# Nanobody mutations against UPF0235 protein G3N55_08115

The target was the bacterial UPF0235 protein G3N55_08115.

Target sequence: MDLPPYLADTPEGAVLRVRVQPRASRTEFAGRHGDLVRLRVQAPPVEGAANEACTRFLAKFFGLARSRVRLRAGARGREKAFLLAGLSAAEVRRRLPES

Starting nanobody, numbered sequentially along the chain: QVQLVESGGGLVQAGGSLRLSCAASGNIRRINNMGWYRQTPGSQRELVATIYNLGGSSAGNTNYVDSVKGRFTISGDNAKNTVYLQMSSLKPEDTAVYYCNLDQFSRSGWYIDDYWGQGTQVTVSS

Here is the predicted structure of the unmutated complex.
Amino acid sequence: MDLPPYLADTPEGAVLRVRVQPRASRTEFAGRHGDLVRLRVQAPPVEGAANEACTRFLAKFFGLARSRVRLRAGARGREKAFLLAGLSAAEVRRRLPES
Amino acid sequence: QVQLVESGGGLVQAGGSLRLSCAASGNIRRINNMGWYRQTPGSQRELVATIYNLGGSSAGNTNYVDSVKGRFTISGDNAKNTVYLQMSSLKPEDTAVYYCNLDQFSRSGWYIDDYWGQGTQVTVSS
């Protein structure tokens, strides 16, 4: 089965690509934005706060220790890539909310 | 709402075993993860073990913090909305308050609702 464009497997785990919508009332998945999964983020307008909020949310959503969720790209942008260490892309796809 | 009832904590010698259990009741819809987190004074609560969908959809849906792999086993009982943590080869550094956690999908399916137990003390003497 072909993976969607927002997921890739690596030796360390799956990489999930998201488009971040800041200043949300809560952190939640919000469907798709192009070839990316949309993620609404509740975070103050402070450097790194959105990245930390994404990491915390993804760790909690996938039941992973915080150290297993690592930002790989997009530290200063709205489009970000997160490594989810120890999960396959297929497993991540199955757990993501349906659109 | 959802209530979590924990049991099984206590005092045990290093090398010993304990089994924690946690039963969920109330308005349960679609469980995402259940699991166990632990906390020592002065530290943040850390993940110990989690199980997706109480193990009902496929094997390999468990996650552990590295320090407990091979010693702790998480399992679920879908029929009872209950999660268990079998703790073996316990070490003094496993001493902590252990909290049961449940998260489940909202009715919309877009976010999770998060619930915590009151915690149970596990003390491992050397």
């Amino acid at each position: 089965m072909d993976l969607p464009p927002y997921l890739a497997d690596t030796p360390e785990g799956a990489v999930l690509r998201v488009r971040v919508q800041p200043r949300a009332s809560r952190t939640e998945f919000a469907g798709r934005h192009g070839d990316l999964v949309r993620l609404r983020v509740q975070a103050p307008p402070v450097e790194g706060a959105a990245n930390e909020a994404c990491t915390r949310f993804l760790a909690k959503f996938f039941g992973l220790a915080r150290s297993r969720v690592r930002l790989r790209a997009g530290a200063r942008g709205r489009e970000k890539a997160f490594l989810l260490a120890g999960l396959s892309a297929a497993e991540v796809r199955r757990r993501l909310p349906e659109s | 709402q959802v209530q979590l009832v924990e049991s099984g904590g206590g005092l045990v010698q290093a090398g010993g075993s304990l089994r924690l259990s946690c039963a969920a009741s109330g308005n349960i819809r679609r469980i995402n993860n259940m699991g166990w987190y632990r906390q020592t004074p002065g530290s943040q609560r850390e993940l110990v073990a989690t199980i997706y969908n109480l193990g009902g959809s496929s094997a390999g849906n468990t996650n552990y913090v590295d320090s407990v792999k091979g010693r702790f086993t998480i399992s679920g009982d879908n029929a009872k909305n209950t999660v268990y943590l079998q703790m073996s080869s316990l070490k003094p550094e496993d001493t902590a308050v252990y909290y049961c956690n449940l998260d489940q999908f909202s009715r919309s399916g877009w976010y999770i609702d998060d619930y915590w137990g009151q915690g149970t003390q596990v003390t491992v003497s050397s």

All structures and binding outcomes here were computational predictions, and none was measured.

## Trial 1: N32Y and N101Y

In the starting nanobody, N32 in CDR1 hydrogen-bonded to the backbone of target F61, and N101 in CDR3 to target K60. Replacing both with tyrosine was predicted to be harmful, so the starting design remained the current lead. Neither tyrosine held a steady contact, and the pose shifted, drawing binder N33 and F105 to target K60. The rings were probably too bulky to reproduce asparagine's short polar links.

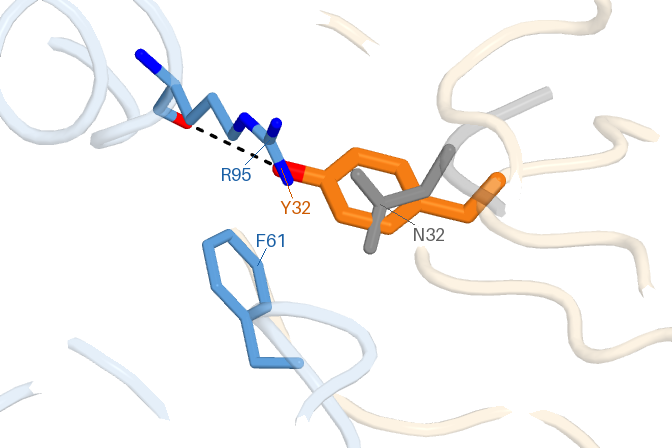
N32Y near target F61 and R95, with the old side chain gray, the new one orange and target residues blue. Only one of the repeated predictions is pictured each time, with dashes for its possible hydrogen bonds; the text counts only contacts that most of the models share.

## Trial 2: Y52V and S58Y

Both mutations lay in CDR2, where Y52 rested against target R95 and S58 grazed target R94. The variant was far inferior by the score and was dropped. No reliable pose emerged. Valine may have been too short to reach the arginine, though the added tyrosine could also have interfered.

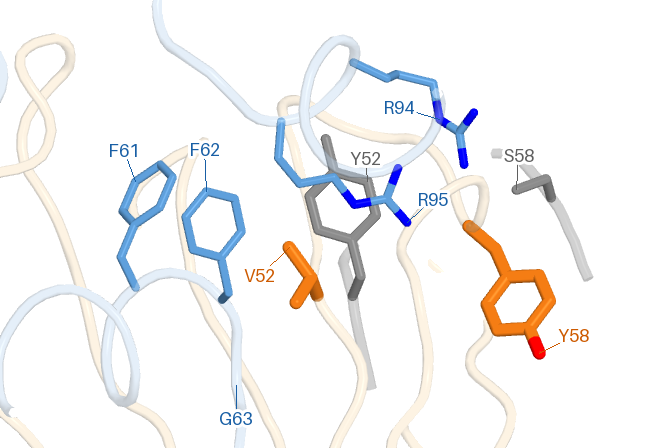
Y52V and S58Y with target F61, F62, G63, R94 and R95.

## Trial 3: Y52F and D103E

This trial removed the hydroxyl from Y52, the partner of target R95, and lengthened CDR3's D103, which formed a salt bridge with target K60. Although conservative, the pair was predicted to be very harmful. The complex could not be modelled with confidence, leaving open which mutation mattered.

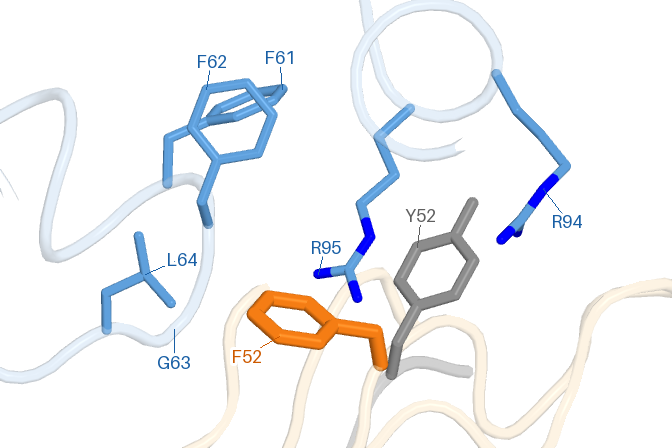
Y52F laid onto the earlier pose, beside target F61 to L64, R94 and R95.

## Trial 4: N32D and G109E

Acids replaced N32, which bonded to the backbone of target F61, and CDR3's G109, which lightly brushed target P97. By the score, the result was much inferior to the current lead. Its placement was uncertain. Aspartate cannot donate a hydrogen bond as asparagine can, and losing glycine may have constrained the loop; either could have contributed.

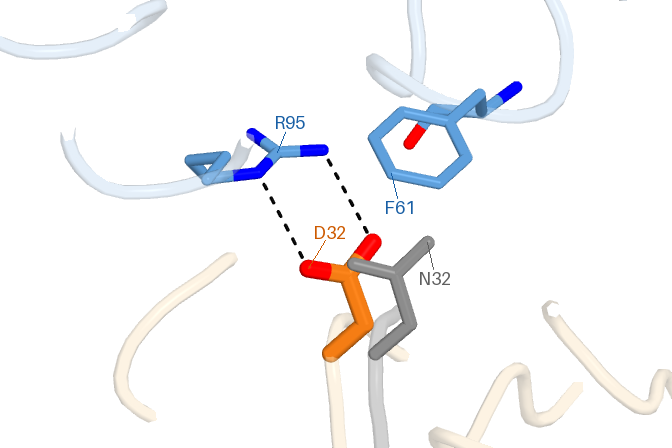
N32D near target F61 and R95.

## Trial 5: Y52N

Here the only mutation swapped the ring lying against target R95 for a small amide. The prediction was that this was strongly harmful, and no dependable pose was found. The result isolated Y52 as important, plausibly because tyrosine offers arginine a broad surface that asparagine lacks.

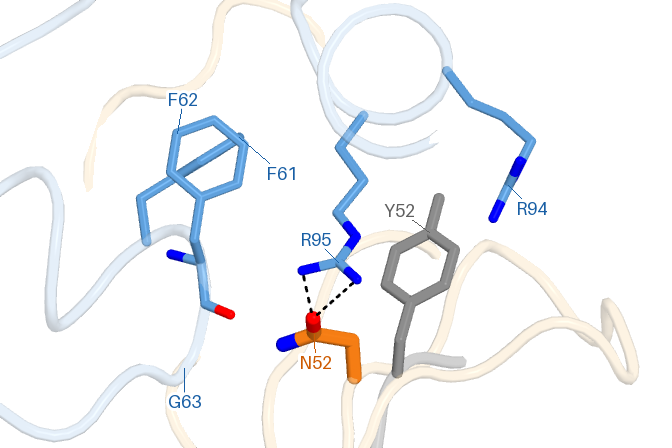
Y52N with target F61, F62, G63, R94 and R95.

## Trial 6: N101R and D113E

Within CDR3, N101 hydrogen-bonded to target K60, while D113 only skimmed target R26. Changing them to arginine and glutamate gave a design inferior by the score. Binder R101 hardly reached the lysine, E113 had no lasting contact, and D103 lost its salt bridge, although N61 gained packing against target R95. Like tyrosine earlier, arginine may have been too large at 101, and it also brought positive charge near the lysine.

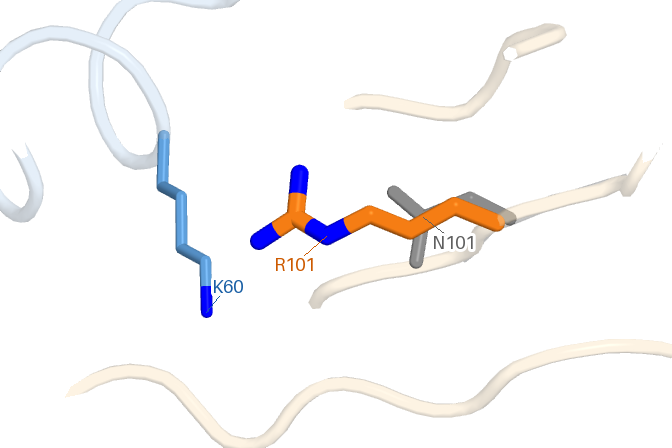
N101R beside target K60.

## Trial 7: D114Y

D114 in CDR3 also formed a salt bridge with target K60. Tyrosine in its place was predicted to be highly harmful. No trustworthy pose remained to inspect, but the lysine likely needed this negative partner, and the ring may have crowded the site.

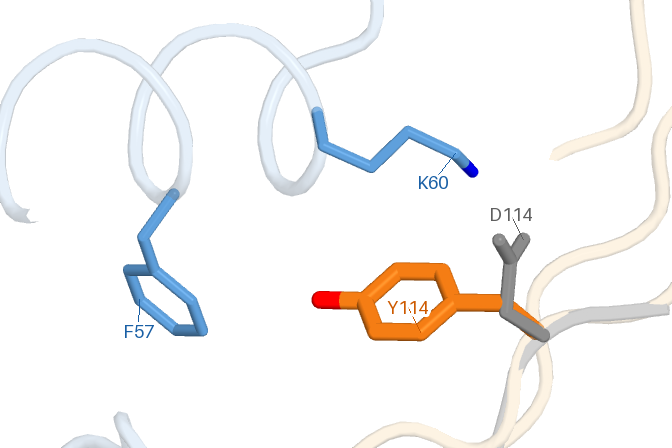
D114Y laid onto the earlier pose, with target F57 and K60.

## Trial 8: Y111R and D113E

CDR3's Y111 lay against target R26 and E28, and D113 made marginal contact with R26. The arginine and glutamate variant proved far inferior by the score. Binder R111 still packed against both target residues but placed its positive charge near R26. Binder E113 again found no steady partner, while W110 picked up target E98. Repulsion was a reasonable explanation, though Y111R was not tested alone.

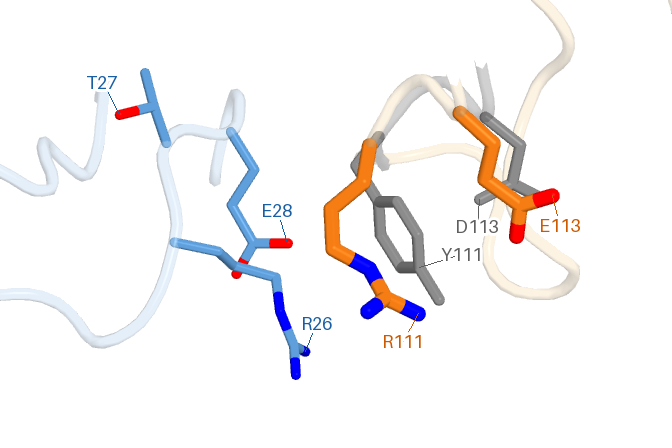
Y111R and D113E with target R26, T27 and E28.

## Trial 9: W110L

The large CDR3 residue W110 spread across target F29, A30, G31 and S99. Leucine was predicted to be helpful, and this variant became the current lead. L110 packed against target F29 and P97 and made a backbone-to-backbone hydrogen bond with F29, while binder I112 gained contact with target K60. A smaller side chain may have let the loop settle more comfortably.

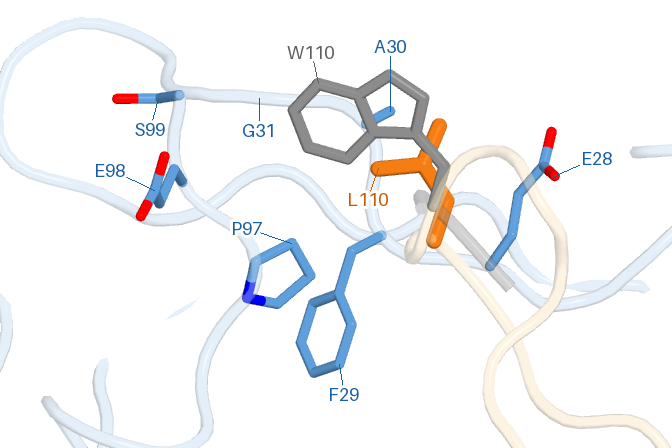
W110L among target E28 to G31 and P97 to S99.

## Trial 10: N32I and S106A

With L110 carried forward, this trial changed N32, bonded to the backbone of target F61, and CDR3's S106, which had no consistent partner. The combination was markedly inferior to the current lead by the score. The model gave no convincing pose. Isoleucine's side chain cannot hydrogen-bond, making N32I the likelier cause, though S106A could have altered the loop.

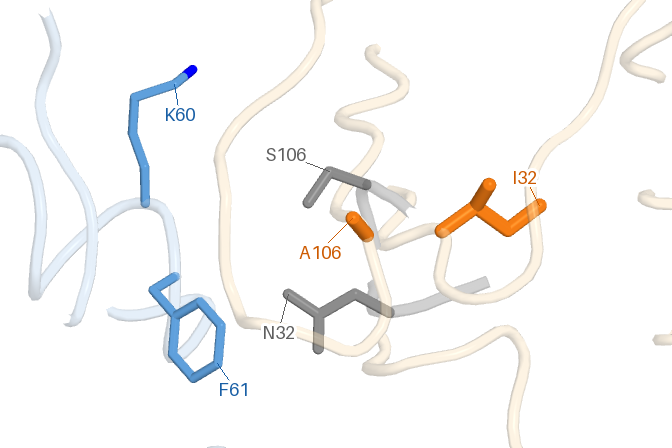
N32I and S106A with target K60 and F61.

## Trial 11: D103S

Neutral serine replaced D103, a salt-bridge partner of target K60. This mutation was predicted to be very harmful and was not kept. S103 still hydrogen-bonded to the lysine, but the pose moved: binder N32 lost its bond to target F61, and L110 left target F29 for R26 and E28. A neutral hydrogen bond apparently could not anchor the loop as the charged pair had.

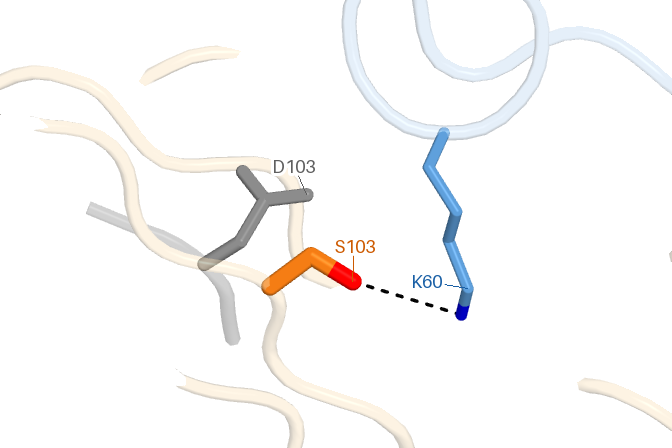
D103S beside target K60.

## Trial 12: Y111E

Y111, which packed against target R26 and E28, was changed to glutamate. The score placed the variant far below the current lead. E111 formed a salt bridge with target R26 but sat close to the like-charged E28, and binder L110 lost its hold on target F29 and P97. Together with trial 8, this suggested that either charge at 111 met an unfavorable neighbor, whereas neutral tyrosine suited both.

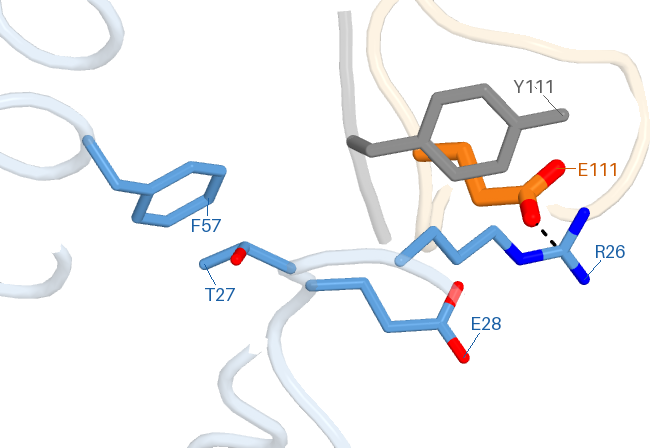
Y111E with target R26, T27, E28 and F57.

## Trial 13: Y52N and D103E

These mutations altered the ring against target R95 and the aspartate paired with target K60. Together they were predicted to be severely harmful, and the binding arrangement was unresolved. Y52N alone had done similar damage to the starting design, so this trial said little about D103E.

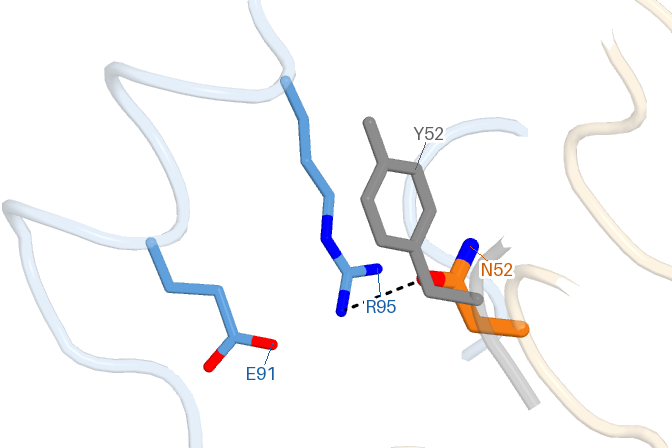
Y52N near target E91 and R95.

## Trial 14: Y52I and G109T

Branched side chains replaced Y52, against target R95, and G109, at the edge of target P97. This design was also much inferior by the score, with no credible pose. Hydrophobic bulk may have been a poor substitute for tyrosine, but threonine could equally have strained CDR3.

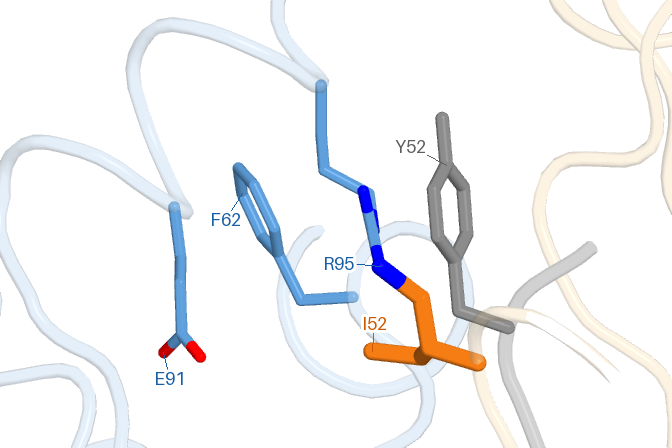
Y52I near target F62, E91 and R95.

## Trial 15: F105Y and L110H

In CDR3, F105 packed against target F61, while L110 touched target F29 and P97 and bonded to the F29 backbone. Tyrosine and histidine at these positions were superior by the score, and both entered the current lead.

Y105 contacted target F57 as well as F61, whereas H110 merely grazed target E28. Binder R107 gained a backbone-to-backbone hydrogen bond with target E98, and framework residues Y37 and L47 reached target K60 and G63, respectively. Binder I112 lost its packing, and Y111 stopped packing against target E28. Broader aromatic contact and a rearranged loop may have outweighed these losses, but neither mutation could be credited alone.

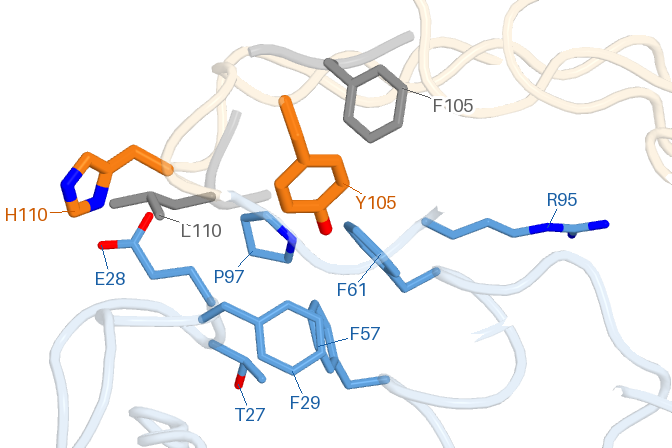
F105Y and L110H with target T27 to F29, F57, F61, R95 and P97.

## Trial 16: N33S and Y52F

N33 in CDR1 hydrogen-bonded to the backbone of target F61, and Y52 still lay against target R95. Changing them to serine and phenylalanine was predicted to be strongly harmful, so the current lead stood. No pose was well supported. Serine may have fallen short of the backbone, or the tyrosine hydroxyl may have mattered, but Y52F was never tested alone.

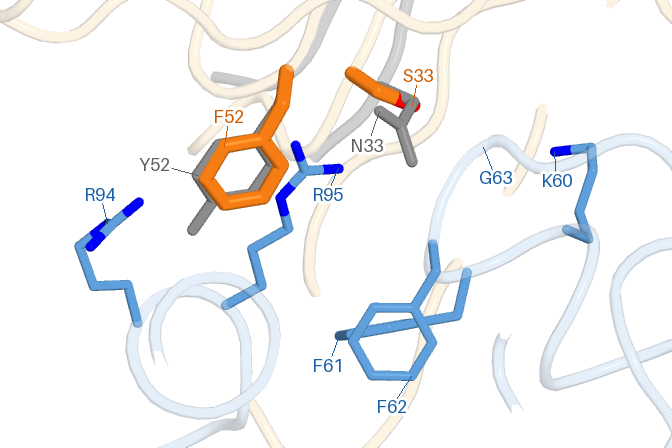
N33S and Y52F laid onto the earlier pose, with target K60 to G63, R94 and R95.

## The final design

The best design came from trial 15 and differed from the start by F105Y and W110H. It was far superior to the start by the score, with a confidently predicted interface.

Final sequence: QVQLVESGGGLVQAGGSLRLSCAASGNIRRINNMGWYRQTPGSQRELVATIYNLGGSSAGNTNYVDSVKGRFTISGDNAKNTVYLQMSSLKPEDTAVYYCNLDQYSRSGHYIDDYWGQGTQVTVSS

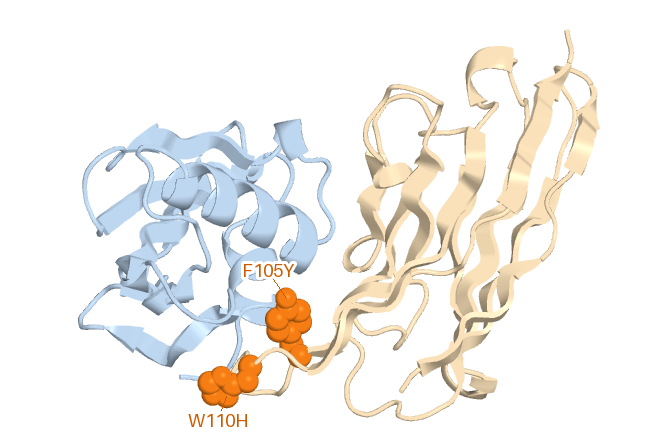
The final complex, with the target pale blue, the binder pale orange and the side chains that differ from the start as orange spheres.

## What the predictions favored

The predictions favored a binder built around the target helix bearing K60 and F61. Target K60 was best served by acidic D103 and D114 with a compact, polar N101; neutralizing either acid alone was very harmful in the models. Binder N32 and N33 bonded to the F61 backbone, and Y105 covered target F57 and F61. Binder L47, T50 and N63 held the adjoining G63 to A65 loop, though they were never varied.

Against target R95, the predictions favored tyrosine at 52, since every variant that replaced it lost a reliable pose. Beside target R26 and E28, they favored neutral, aromatic Y111. Position 110 was more adaptable: the preferred designs carried leucine or histidine, both smaller than tryptophan, and the F29 contact proved dispensable.

The changes to avoid were charge at 111, loss of the acids around target K60 and replacement of Y52. Bulk at 101 and substitutions at 32, 33 or 109 also appeared unfavorable, although that evidence came only from paired mutations.